Mutating a minibinder against a Bacteroides DUF3805 protein

The binder covered a stretch of this DUF3805 domain-containing protein from Bacteroides made up chiefly of two β-strands and the helix between them. In the starting model, the 79-residue binder paired its own strands with those of the target and laid hydrophobic side chains against the strands and helix. All structures and effects on binding described here were predicted by computer, and none was measured.

Target sequence: FMVLECSFTVKKGDSTAEAEKIIASLEVRKEGAKYPAEIIPVRLSEIYQINEAYEWVDAIVKELLKKDFQGMEEDIAKMQQVIDKGDIGPKKKDAWLAFGIVLCVILANEVDGMEWHTLIDGNREAPVLLNTATGEWIDPMKLVWSKVKAGAKVELAETYDALF

Starting binder sequence: SRRKIIDIIIDGRRVPVDVEIIERGDDVIFRFILRVPRNAVIINREPNVPIPRTIPEGYRLRVPVGPNIDVDIEIRRIQ

Each design was made from, and compared with, the template: the best design up to that point. Target residues are identified as such, and all others belong to the binder.

1. In the starting template, E23 formed a salt bridge with target K12, while F30, on strand 3, lay against target helix residues T16, A19, E20 and I23. E23D+F30L scored about level with the template. The shorter D23 lost the bridge, but L30 kept the backbone hydrogen bond to target F8 and all the helix contacts except target E20. An aromatic ring appeared unnecessary here.

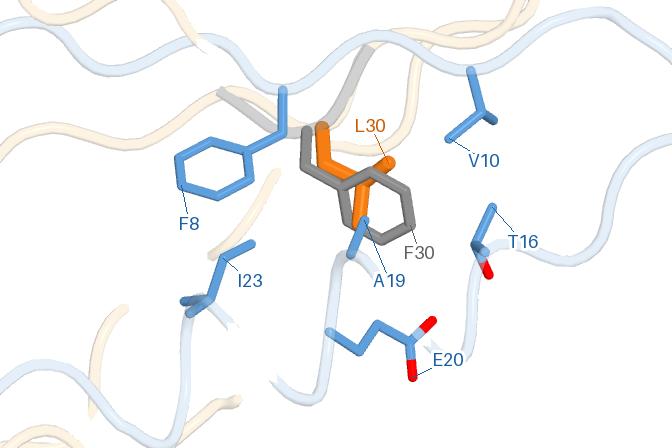
F30L beside target F8, T16, A19, E20 and I23, with the old side chain in gray, the new one in orange and target residues in blue. Dashes in these pictures mark polar contacts in a single prediction; the text counts only contacts that most of the models share.

2. A40E+P47D+I73F altered an alanine at the margin of the interface, a loop proline whose backbone bonded to target L44, and a strand 6 isoleucine resting on target F8. The design scored below the template. E40 brought a negative charge near target E31, D47 lost steady contact, and F73 still met target F8. Charge repulsion and the lost loop contact were plausible costs, though neither was tested alone.

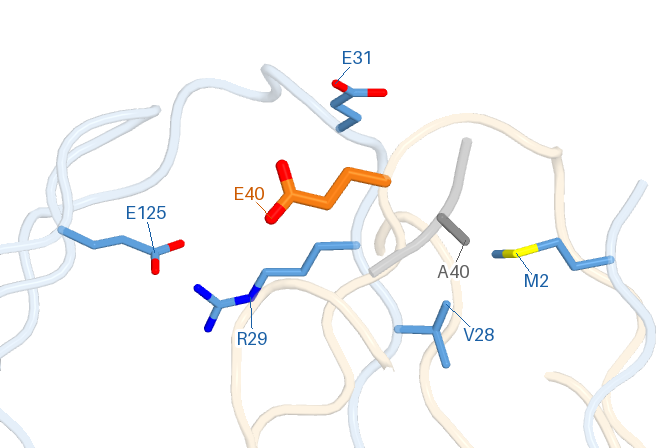
A40E with target M2, V28, R29 and E31.

3. F30L+R38P combined leucine at the helix-facing position with replacement of a loop arginine that lay against target F1. The score was essentially unchanged. L30 held target T16 and I23, while P38 only grazed target F1 and M2. The arginine's contact seemed dispensable.

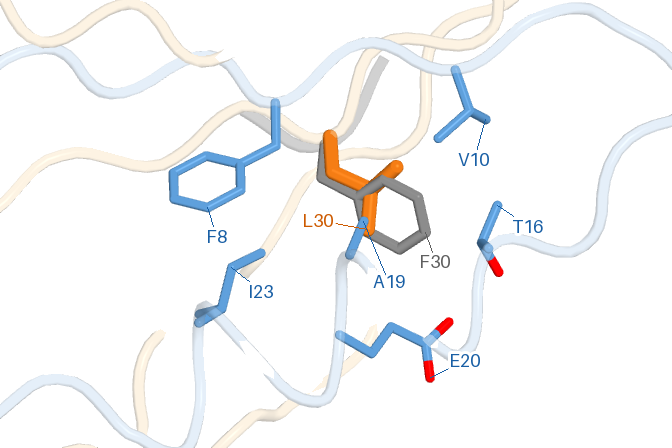
F30L with target T16, A19, E20 and I23.

4. D7T+R24E+G58N changed one residue that brushed target A24 and two with no steady target contact. This design scored on a par with the template. None of the new side chains gained a firm contact, which probably explains why even a charge reversal made little difference.

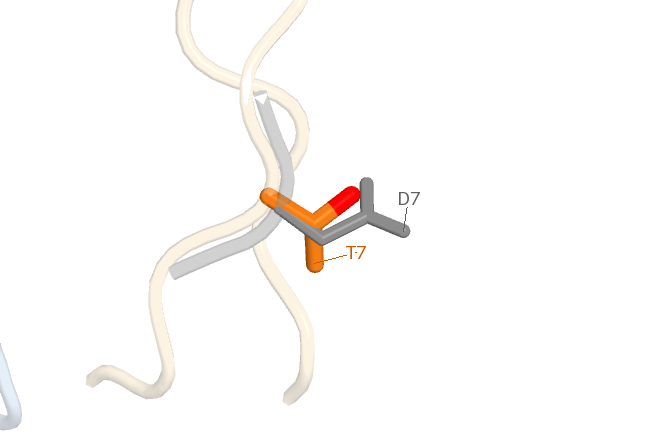
D7T, with no target residue near enough to be drawn.

5. V36H+V41A replaced two strand valines. V36 sat among target M2, L4 and V28, and V41 lay against target R29 and E31, each also pairing with the target backbone. The design scored far below the template. The model could not place the binder reliably, so no new contacts could be read. A polar histidine may have suited the hydrophobic cluster poorly, or alanine may have left too little side chain at 41.

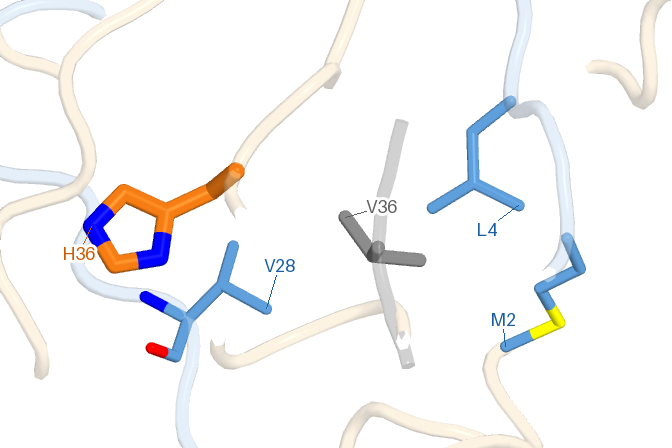
V36H, superimposed on the template's pose, with target M2, L4 and V28.

6. N39 made a backbone bond with target E31, and V71 touched target F8, V10, A19 and I22. With N39Q+V71T, the score hardly moved. Q39 preserved the bond, as expected of an interaction that does not use the side chain. T71, similar in shape to valine, kept target F8 and V10, and losing the two helix contacts had no evident cost.

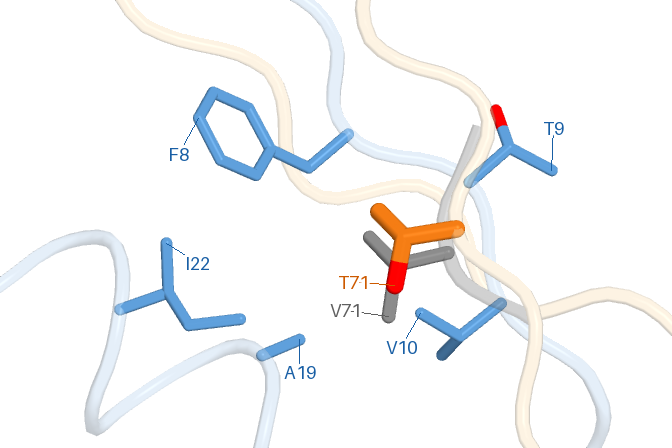
V71T with target F8, V10, A19 and I22.

7. I9L+F30L+Q79R changed the helix-facing phenylalanine and two strand residues: I9, which touched target E27 and paired with target V28, and the terminal Q79, which paired with target V3. The design scored neither above nor below the template to any clear degree. L9 and R79 reproduced the old contacts and L30 retained target T16 and I23, so the strand pairing apparently accommodated all three.

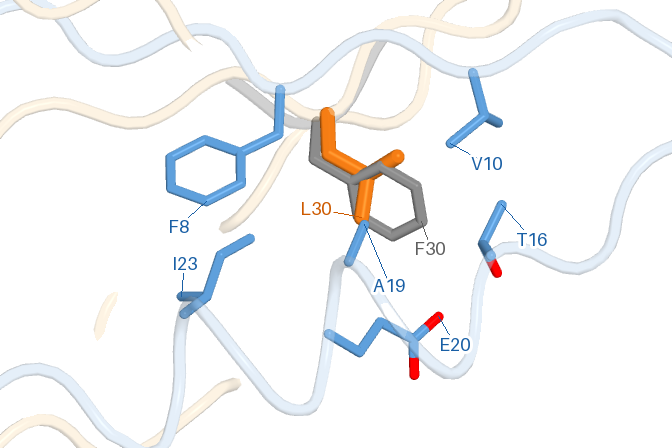
F30L with target F8, T16, E20 and I23.

8. In I42M+E46L+Q79R, the terminal mutation was joined by changes to I42, which skimmed target L26 and E27, and E46, which touched target S25 and formed a salt bridge with target K21. The result was about even with the template. M42 remained peripheral and R79 kept its pairing. L46 exchanged the bridge for contact with target I22, suggesting that a hydrophobic contact could stand in for the charge pair.

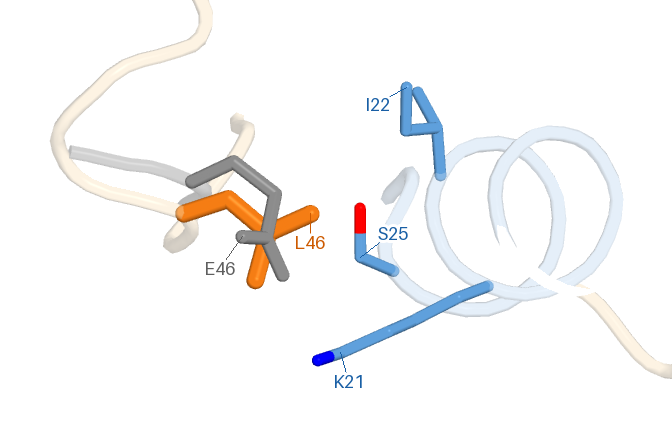
E46L with target K21, I22 and S25.

9. F30M+D72Y replaced the ring against the target helix and an aspartate whose backbone paired with target T9. It scored much as the template did. M30 reached target T16, E20 and I23, and Y72 made only the same backbone bond. Like leucine, methionine seemed to supply enough hydrophobic surface at 30.

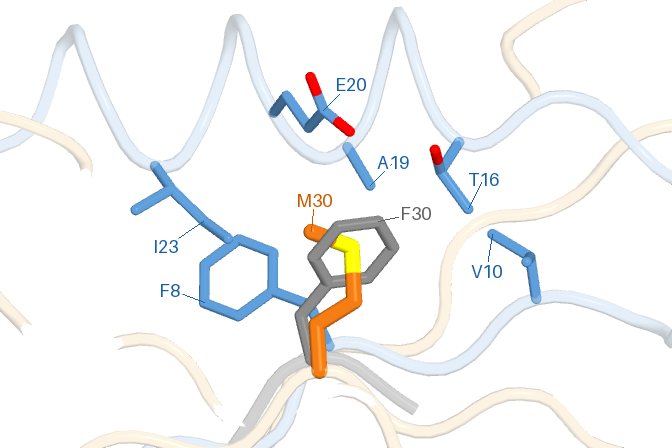
F30M with target T16, A19, E20 and I23.

10. On strand 6, R76 formed both a backbone bond and a salt bridge with target E5, and I78 touched target V3 and E5. R76D+I78V left the score about where it was. D76 lost the bridge but kept the backbone bond, and V78 retained the isoleucine's contacts. Main-chain pairing probably mattered more here than charge.

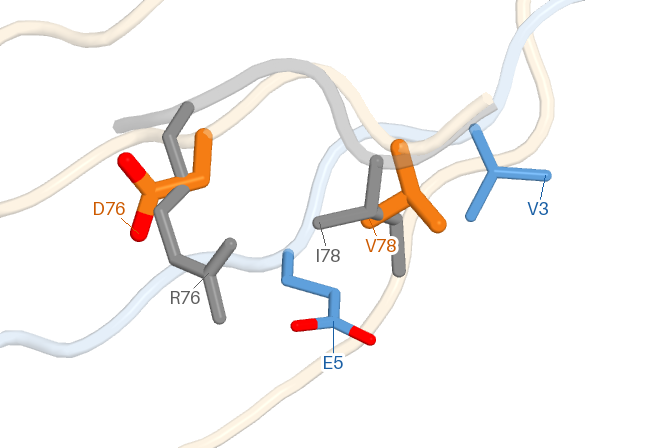
I78V and R76D with target V3 and E5.

11. N44L+Q79N altered a strand 4 residue hydrogen-bonded through the backbone to target R43, along with the terminal partner of target V3. The design roughly matched the template. L44 kept its bond and added contact with target L26, while N79 bonded to the backbone of target F1 and V3. Losses elsewhere, including V41 against target R29, may have offset these gains.

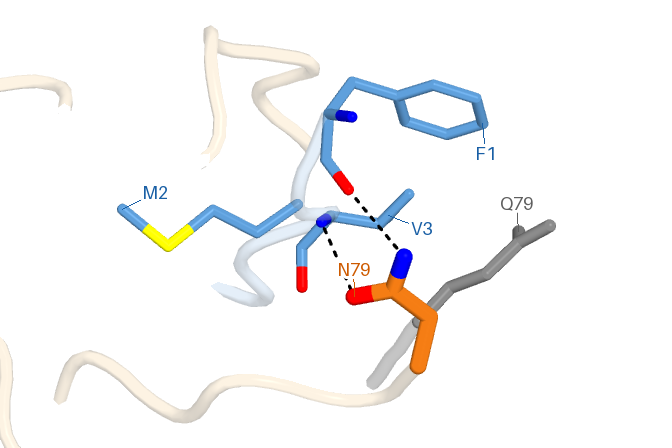
Q79N with target F1, M2 and V3.

12. F30D+Q79L again changed the residues facing the target helix and target V3. This design scored below the template. D30 retained its backbone bond but lost the helix packing and placed a negative charge near target E20, while L79 had no steady contact. Since leucine and methionine had been tolerated at 30, the loss of hydrophobic character was a likely cause, although L79 may have contributed.

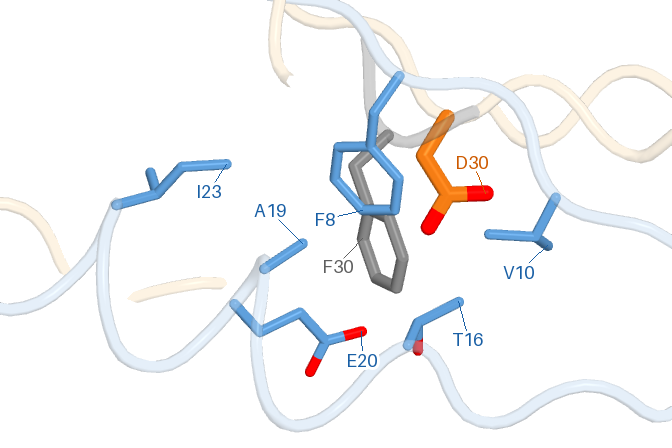
F30D with target T16, A19, E20 and I23.

13. E46H+I69S replaced the loop glutamate bridged to target K21 and an isoleucine that lightly touched target D14 and S15. The design scored above the template and took its place. H46 hydrogen-bonded to target E18 and lay against target I22, while S69 only brushed target D14. Nearby, R45 gained a backbone bond to target S25 and I51 met target L26. Histidine may have seated the loop better by offering both a polar and a packing contact, but its effect could not be separated from that of S69.

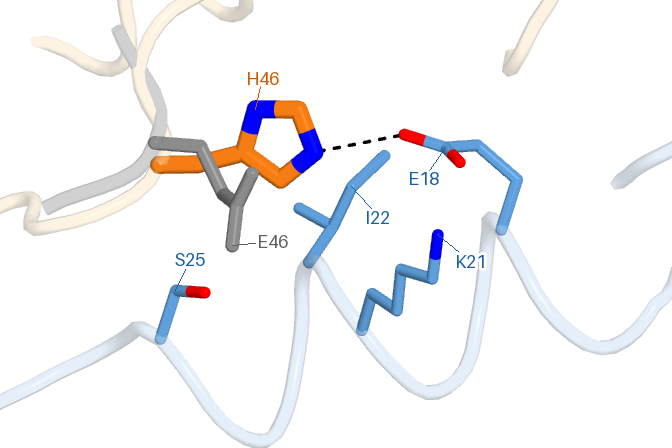
E46H with target E18, K21, I22 and S25.

14. V28F+V36I+N48I was built on this new template. V28 paired with target V10 and touched target K12 and T16, V36 sat among target M2, L4 and V28, and N48 just reached target L44. The score rose above the template's, and all three mutations were carried forward. Each new residue kept the same partners, while I8 and V19 gained contact with target I23. Larger hydrophobic side chains may have filled the interface more snugly, but the contacts singled out no one mutation.

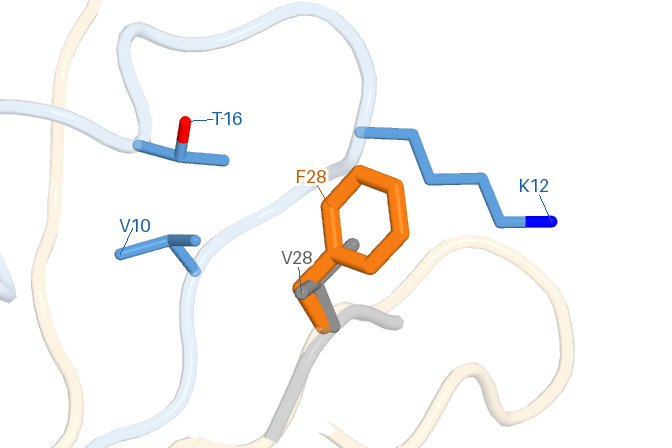
V28F with target V10, K12 and T16.

15. E23D+I48G+S69I shortened the glutamate that lay against and bridged to target K12, removed a side chain near target L44, and restored isoleucine near target D14. It scored below the template. D23 kept the bridge without the packing, G48 stayed marginal, and I69 pressed against target D14, while D27 lost its bridge to target K11. As E23D had been tolerated earlier, a more flexible loop at 48 or a hydrophobic group beside the target's aspartate seemed likelier explanations.

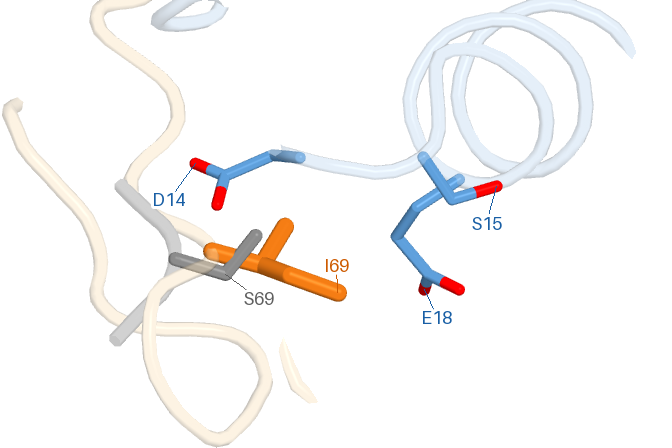
S69I with target D14, S15 and E18.

16. R53 formed a loop salt bridge with target E125, and I73 rested on target F8. R53N+I73T fell far below the template. N53 was left with only glancing contacts to target N123 and E125, whereas T73 still touched target F8. The D11 bridge to target K30 also disappeared. Lost charge pairs and a more polar neighbor for the target's aromatic ring could both have contributed.

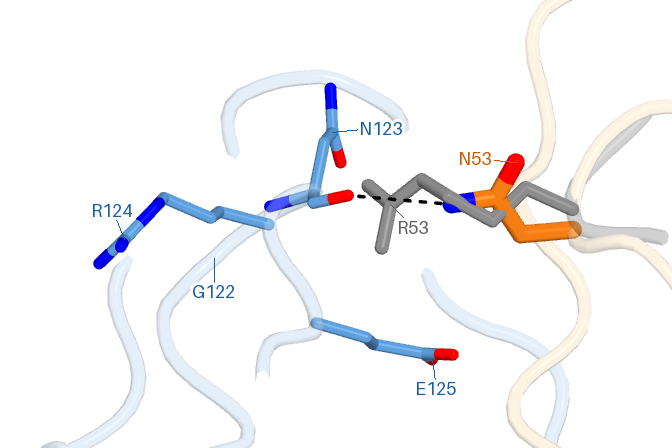
R53N with target G122, N123, R124 and E125.

17. I33V+H46R+I73R changed the residues contacting target E5, target E18 and I22, and target F8, respectively. The design scored far below the template. V33 lost target E5, R46 shifted to target K21 and S25, and R73 made no steady contact. A charged side chain probably suited the hydrophobic site at 73 poorly, although the lost histidine contacts offered another explanation.

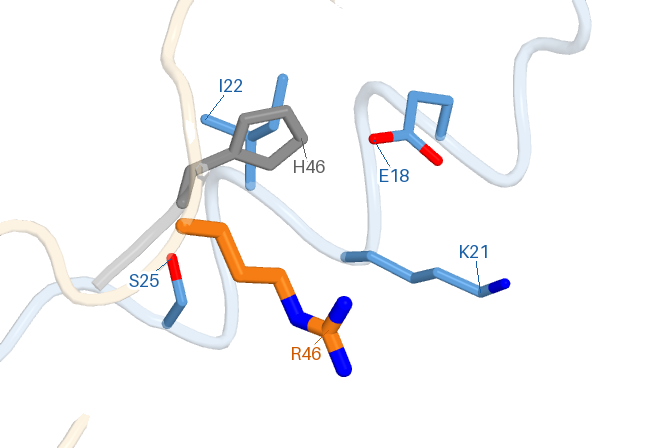
H46R with target E18, K21, I22 and S25.

The best design was number 14, which carried V28F+V36I+E46H+N48I+I69S. It scored far above the starting binder, and its interface was predicted with confidence.

Final binder sequence: SRRKIIDIIIDGRRVPVDVEIIERGDDFIFRFILRIPRNAVIINRHPIVPIPRTIPEGYRLRVPVGPNSDVDIEIRRIQ

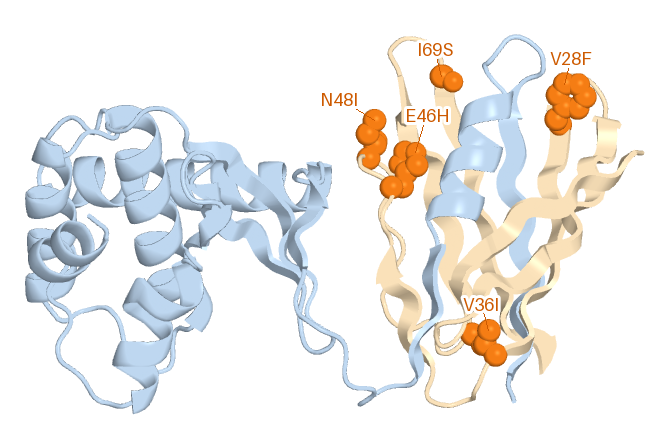
The final complex, with the target in pale blue, the binder in pale orange and the side chains that differ from the start as orange spheres.

The predictions favored a binder that paired strands 3 and 6 with the target's N-terminal strand, and strands 1 and 4 with target E27 to R29. Over this framework, position 30 needed a sizeable hydrophobic side chain (phenylalanine, leucine or methionine) against target T16 and I23. Position 36 suited valine or isoleucine among target M2, L4 and V28, with valine retained at 41. Isoleucine was preferred at 73 against target F8, since every design replacing it scored lower, though always alongside other mutations.

Around this core, the predictions favored histidine at 46 near target E18 and I22, together with F28, I48 and S69, each introduced as part of a group. Keeping R53 opposite target E125 was also supported, whereas the bridges to target E5 and K21 appeared expendable. The changes to avoid, as far as these combined mutations showed, were polar or charged residues at 30, 36 and 73, and acidic side chains at 30 and 40, next to target E20 and E31.